The target is an acyl carrier protein from Streptomyces.

Target sequence: MSTPAPKFQDRMLQLLAEQLDLDAEELRPEQTFRELGVDSLALVELVVAVENDLDLEFPAELDGVSRESTLGEACSALEALAVPGRTPAGPAGGEARVEG

Starting nanobody, numbered sequentially along the chain: EVQLVESGGGLVQPGGSLRLSCAASGVTIRYYDMGWFRQAPGKGREFVATHSSPFEGGRTNYADSVKGRFTISRDNAGNSVYLQMNSLRAEDTAVYYCLFVPPPGVYSGRLVYYWGQGTQVTVSS

A model of the two together, with the target as the first chain:
Amino acid sequence: MSTPAPKFQDRMLQLLAEQLDLDAEELRPEQTFRELGVDSLALVELVVAVENDLDLEFPAELDGVSRESTLGEACSALEALAVPGRTPAGPAGGEARVEG
Amino acid sequence: EVQLVESGGGLVQPGGSLRLSCAASGVTIRYYDMGWFRQAPGKGREFVATHSSPFEGGRTNYADSVKGRFTISRDNAGNSVYLQMNSLRAEDTAVYYCLFVPPPGVYSGRLVYYWGQGTQVTVSS
């Protein structure tokens, strides 16, 4: 009997709660990162934690992910951008790639 | 072109110390968020330490595994960020990457960040 996989949102919110030292039940999808005091560095930390936890890779530019995003909006954006198990763009160069 | 160059890595015995440097060019780091992540063989990148810009309060933050042993600092005059690593352990062995993050509002609606080339730290027991 298969167990339903956790929703992407549930995992992201759990990781964020751990990062902020909160219970996951204290987070709601309509809250913004700004409201929670999450800055850009904390967002990078969250993105990397999600990559590790779910064995995913994200591009270096994350449209729809910012301090002004709601948790739900950022979750949807990350889920849409995710690629399984791919190594991030190489450390040499350090330049974000722009897609048309 | 923004370029981040890490240096100061090397081979050190457990209990030893190293100081990593991250020199930036193409940008003045004074107003930007900076940090350090590391990647051990066969693992994903792991948060180590961050130093927010003065616009964000100049706060430092550390991973629990390094708290009390590592210190991040800035040198605005030298356009550089440092990581002082004391009491090194075998599990600190990794490639250490410098992180640069533009402040909120520069890339409205999206998170953008850059990694340096990395510097190897090896702690051999």

Every structure and every change in binding described here is a prediction, not a measurement.

Would the Glu56Tyr variant be preferred over the incumbent, the best design so far, for engaging the target?

Prediction: No; neither binds better. Glu56, in the binder's CDR2 loop, lies near the target's Asp39, and both are negatively charged. Tyrosine removes that pairing but finds no lasting contact. The repulsion seems to cost little, and the starting design stays.

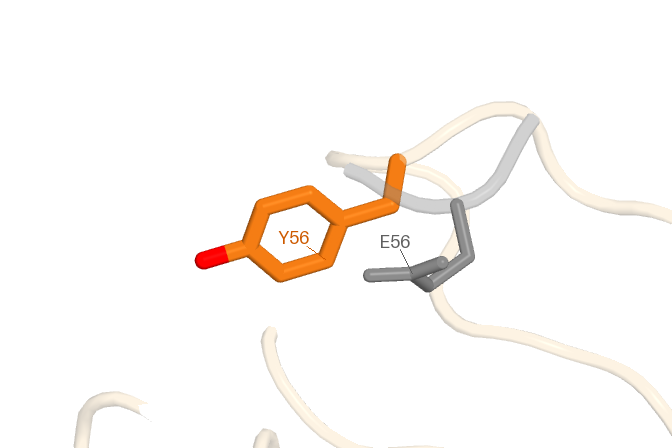
Glu56Tyr, with the old binder overlaid on the new pose, the old side chain gray and the new one orange; target residues, blue in the close-ups, are too distant to appear here. In every panel, a dashed line is a polar contact in that particular model; the text counts only contacts that most of the models share.

What is the effect of Leu111Ile on binding?

Prediction: Negative. In CDR3, Leu111 nestles against the target's Ser40, Leu43, Val44, Leu62 and Val65, and forms backbone hydrogen bonds with Leu62 and Val65. Isoleucine keeps those bonds but loses Val44. The binder shifts, making new contacts through Tyr113 and Tyr114 while breaking Gly109's backbone bond to the target's Gly64. Branching so near the backbone probably suits this hydrophobic site less well.

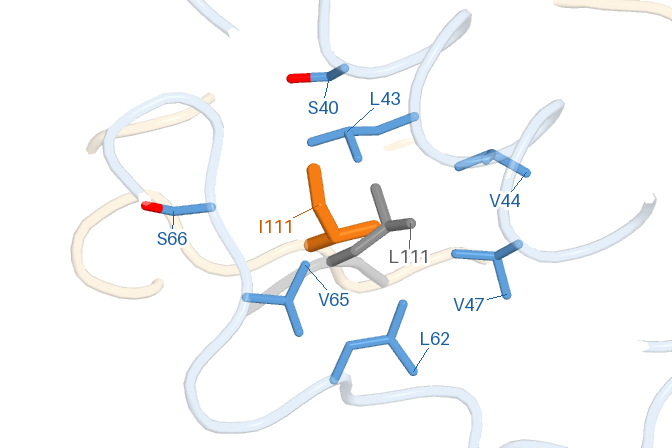
Leu111Ile among target residues Ser40, Leu43, Val44, Leu62 and Val65.

Suppose you need a binder at least as good as the incumbent. Does Arg110Gly clear that bar?

Prediction: Yes, it matches it. Arg110 in CDR3 rests against the target's Asp63, whereas glycine only grazes Leu62, Asp63 and Val65. The pose moves, parting the binder's Gly109 from Gly64 and its Leu111 from Val65. The arginine appears dispensable, but a tie leaves the incumbent in place.

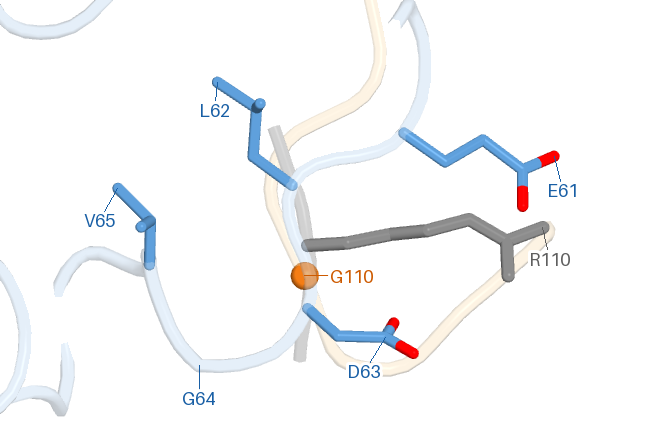
Arg110Gly beside target residues Glu61 to Val65.

Would Glu56Gln be preferred over the incumbent?

Prediction: No; the two bind about equally. Glutamine keeps glutamate's shape without its charge, and it settles on no target residue. As with tyrosine, removing the negative charge near the target's Asp39 brings no apparent benefit.

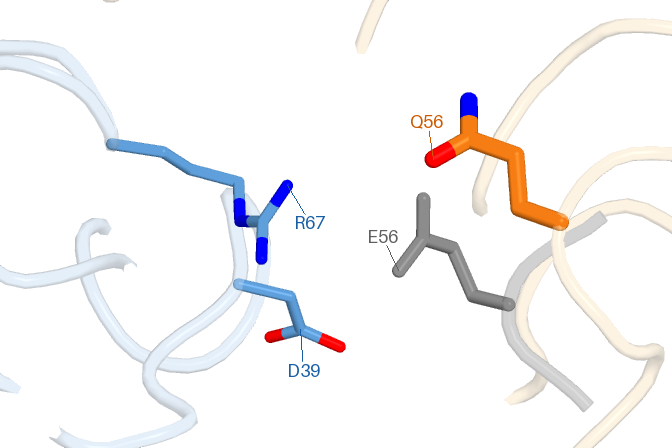
Glu56Gln with the target's Asp39 and Arg67.

What does Arg110Asp do to binding?

Prediction: Neutral. Aspartate still lies against the target's Asp63, now acid beside acid, and adds a hydrogen bond to the backbone of Gly64. The pose shifts, with the same losses at the binder's Gly109 and Leu111 that glycine caused. Since even a reversed charge is tolerated, this side chain probably contributes little.

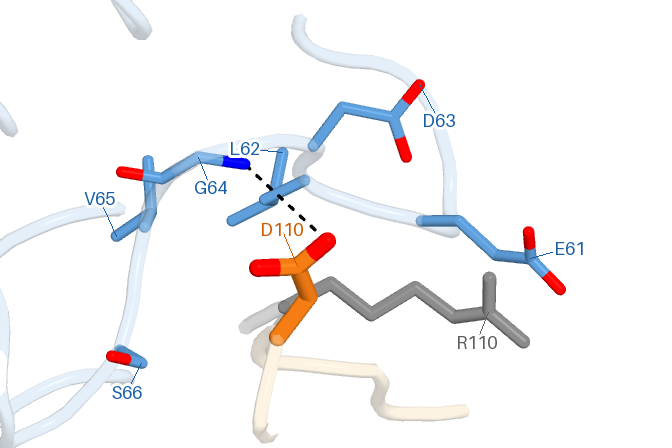
Arg110Asp alongside target residues Glu61 to Ser66.

Is the Ser52Asp variant at least as good as the incumbent?

Prediction: No, it falls short. Ser52 in CDR2 just brushes the target's Leu41. Aspartate brings a negative charge close to the target's Asp39, and repulsion is the likely cost. Charge seems to matter more here than at binder position 56.

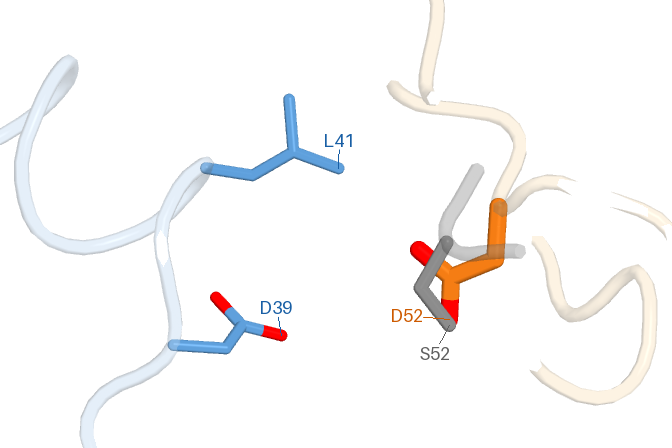
Ser52Asp near the target's Asp39 and Leu41.

Would you choose Ser52Ile over the incumbent for engaging the target?

Prediction: No; neither has the advantage. Unlike serine, isoleucine presses against the target's Asp39. The binder's Leu99, Val101 and Trp115 gain contacts with Leu41, Ser40 and Val44, respectively, while its Leu111 loses Ser40. There is evidently room at position 52, which supports charge rather than size as aspartate's problem.

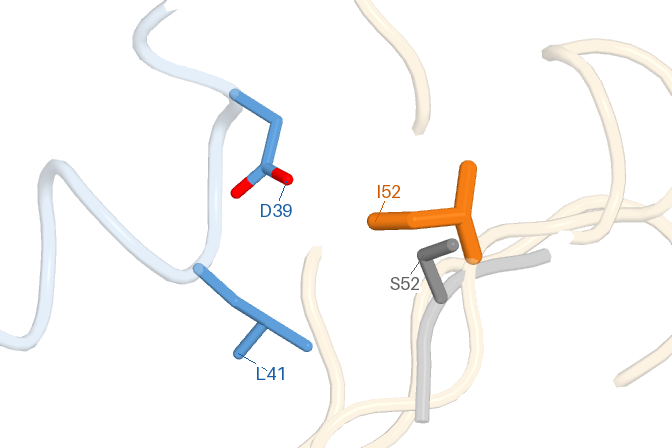
Ser52Ile with the target's Asp39 and Leu41.

What is the effect of Tyr113Val on binding?

Prediction: Positive. Tyr113 in CDR3 leans on the target's Val44. With valine, the pose shifts and residue 113 instead forms a backbone hydrogen bond with the target's Ala60, next to the short strand at Glu61 to Asp63. In the binder's framework, Trp115 now reaches Val44 and Arg45 forms a salt bridge with Glu51, though Leu111 leaves Ser40.

Valine is compact and favors extended backbones, so it may let CDR3 pair more closely with the target's strand. This variant becomes the incumbent.

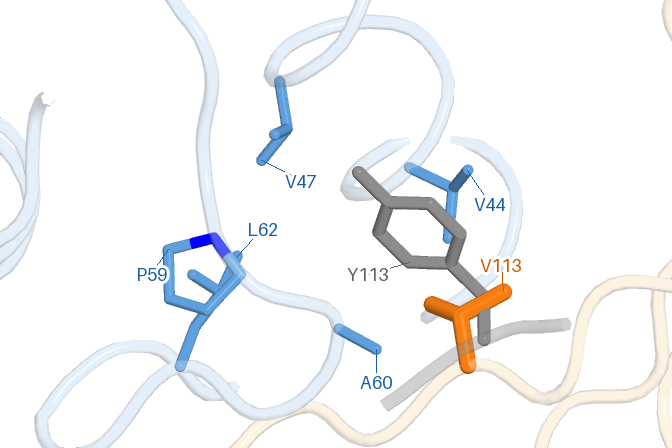
Tyr113Val among target residues Val44, Val47, Pro59, Ala60 and Leu62.

Does Tyr32Trp meet the standard set by the new incumbent?

Prediction: Yes, and surpasses it. Neither aromatic ring at this CDR1 position holds a contact with the target, although the binder's Leu111 regains Ser40. The larger ring might support the neighboring loops, but the contacts do not establish a cause. Trp32 is carried forward with Val113.

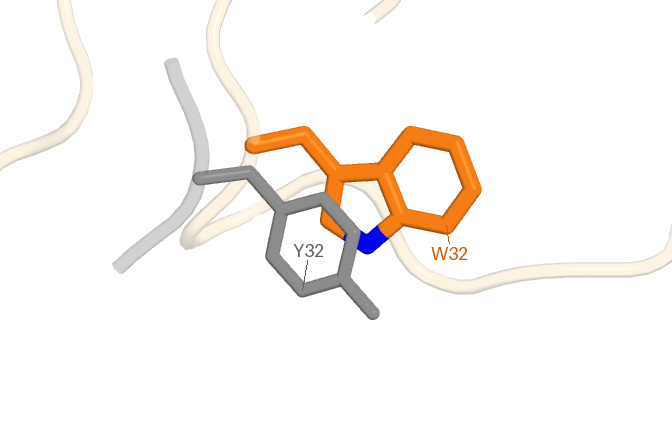
Tyr32Trp, with no target residue near enough to show.

Would Val101Leu be preferred over the incumbent?

Prediction: No; they bind about the same. Val101 in CDR3 skims the target's Ser40, Leu41 and Val44, and the longer leucine sits firmly against them. Hydrophobic bulk fits on this helix, yet the added contact does not earn the change a place.

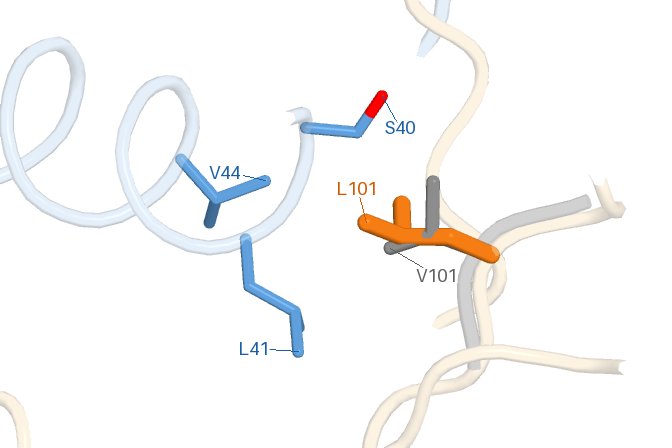
Val101Leu facing the target's Ser40, Leu41 and Val44.

How does Leu111Arg affect binding?

Prediction: Strongly negative. Leucine occupies the largely hydrophobic site between the target's Ser40 helix and its Leu62 and Val65. With arginine, no reliable binding pose emerges, so its contacts cannot be read. Burying a long, charged side chain among those nonpolar groups would probably be very costly.

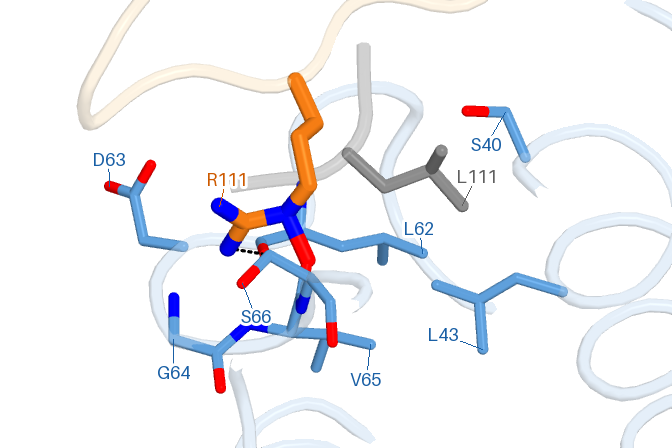
Leu111Arg with target residues Ser40, Leu43 and Leu62 to Ser66.

If you need to do at least as well as the incumbent, will Tyr107His serve?

Prediction: Yes, it matches it. Neither tyrosine nor the smaller, more polar histidine keeps in touch with the target from this part of CDR3. The swap appears to matter little, and Tyr107 stays.

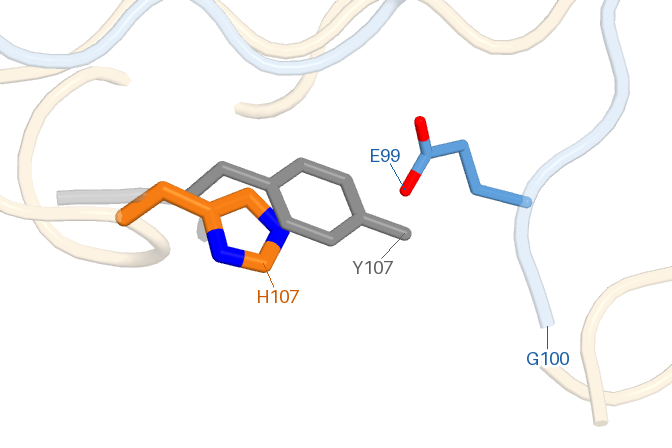
Tyr107His with the target's Glu99 and Gly100.

Would Ser108Pro be preferred over the incumbent for engaging the target?

Prediction: Yes, it binds better. Neither serine nor proline has a persistent target contact, so any explanation is indirect. Proline restricts the backbone and may hold CDR3 in a useful shape just before residues 109 to 113, which run along the target. Pro108 joins Trp32 and Val113 in the incumbent.

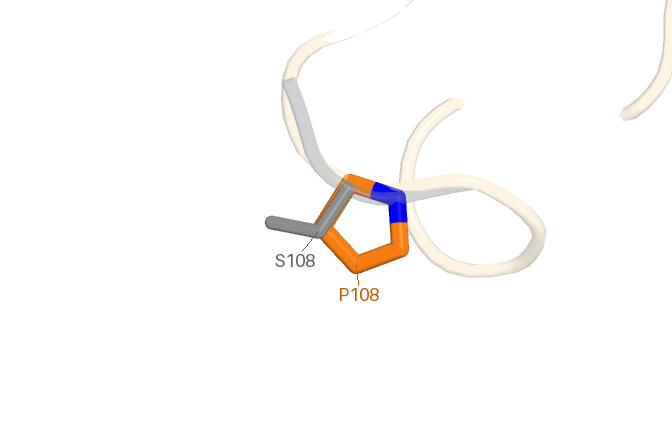
Ser108Pro, with no target residue within drawing range.

What is the effect of Leu111Phe?

Prediction: Negative. Phenylalanine keeps leucine's contacts with the target's Leu43, Val44, Leu62 and Val65, preserves the backbone bonds and adds Ser40. However, the pose moves: the binder's Arg110 meets Glu61, and its Arg59 loses a salt bridge to Asp39. The rigid ring may be too bulky to seat well. Together with the isoleucine and arginine trials, this suggests that the site selects for shape as well as hydrophobicity.

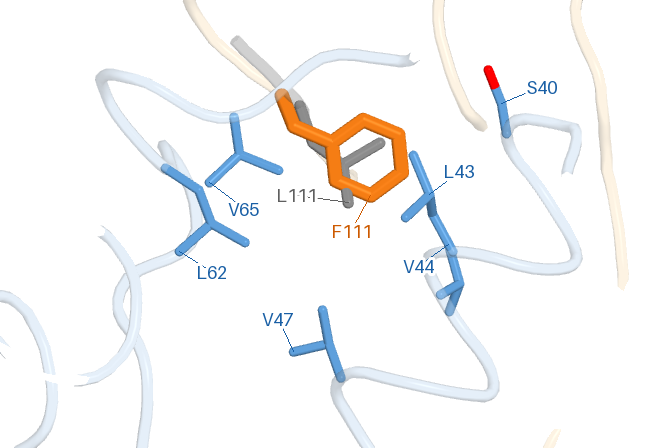
Leu111Phe among target residues Ser40, Leu43, Val44, Val47, Leu62 and Val65.

Does Gly109Arg clear the bar of equaling the incumbent?

Prediction: Yes, it draws level. Gly109 in CDR3 bonds to the target's Gly64 backbone to backbone, and arginine preserves that link. The pose shifts and the binder's Arg59 again parts from Asp39, so that loss alone probably does not explain the phenylalanine result. Glycine is retained.

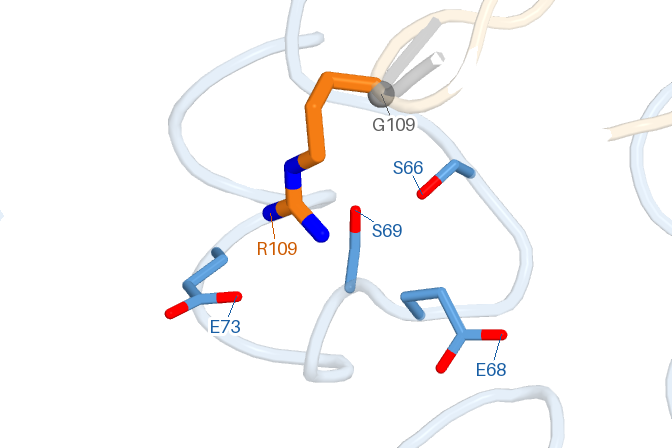
Gly109Arg with the target's Ser66, Glu68, Ser69 and Glu73.

Would Gly109Ile be preferred over the incumbent?

Prediction: No, the incumbent binds better. The bond to the target's Gly64 survives, and in the shifted pose the binder's Pro108 adds a backbone hydrogen bond to Ser66. These contacts do not explain the decline. Isoleucine branches beside the backbone, so it may resist a loop shape that glycine and arginine can both adopt.

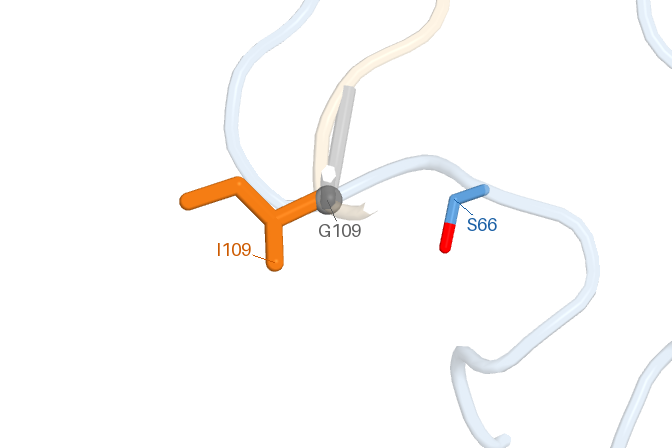
Gly109Ile next to the target's Ser66.

What does Leu99Lys do to binding, in brief?

Prediction: Strongly negative. In the incumbent, Leu99 at the base of CDR3 only lightly touches the target's Leu41 and Val44, yet the lysine variant has no dependable pose. Even a light contact may sit in a sheltered, nonpolar spot, where a charge could disrupt the interface or the loop itself.

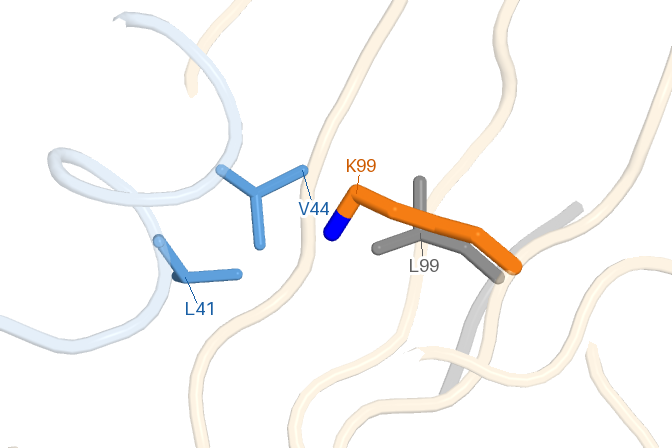
Leu99Lys facing the target's Leu41 and Val44.

The best design overall carries Tyr32Trp, Ser108Pro and Tyr113Val. It is predicted to bind far better than the starting nanobody, with a confidently modelled interface.

Final sequence: EVQLVESGGGLVQPGGSLRLSCAASGVTIRYWDMGWFRQAPGKGREFVATHSSPFEGGRTNYADSVKGRFTISRDNAGNSVYLQMNSLRAEDTAVYYCLFVPPPGVYPGRLVVYWGQGTQVTVSS

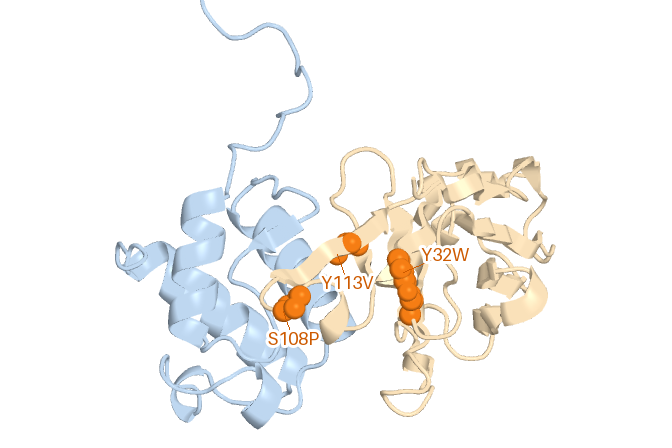
The whole final complex, with the target pale blue, the binder pale orange and the changed side chains as orange spheres.

For this target, the predictions favor a CDR3 that runs along the stretch from Ala60 to Val65, making backbone hydrogen bonds through binder positions 109, 111 and 113. Leucine is the preferred anchor at 111, against the target's Leu43, Val44, Leu62 and Val65. Compact valine is favored over tyrosine at 113. Proline at 108 and tryptophan at 32 also help in the models, apparently without touching the target.

The target's helical face takes mostly nonpolar partners. The binder's Phe37 and Trp115 cover Val44 and Val48, Phe47 lies on Glu45, Asp33 and Thr50 meet Leu41, and Leu99 sits close by. Around them, the binder's Arg45 pairs with Glu51, Arg59 with Asp39, Glu56 with Arg67, and Arg110 with Glu61 and Asp63, although positions 56 and 110 tolerated the changes tried on the starting design.

The predictions argue against a positive charge at binder position 99 or 111, isoleucine or phenylalanine at 111, isoleucine at 109, and an acid at 52 near the target's Asp39. They reward a good fit more consistently than added contact.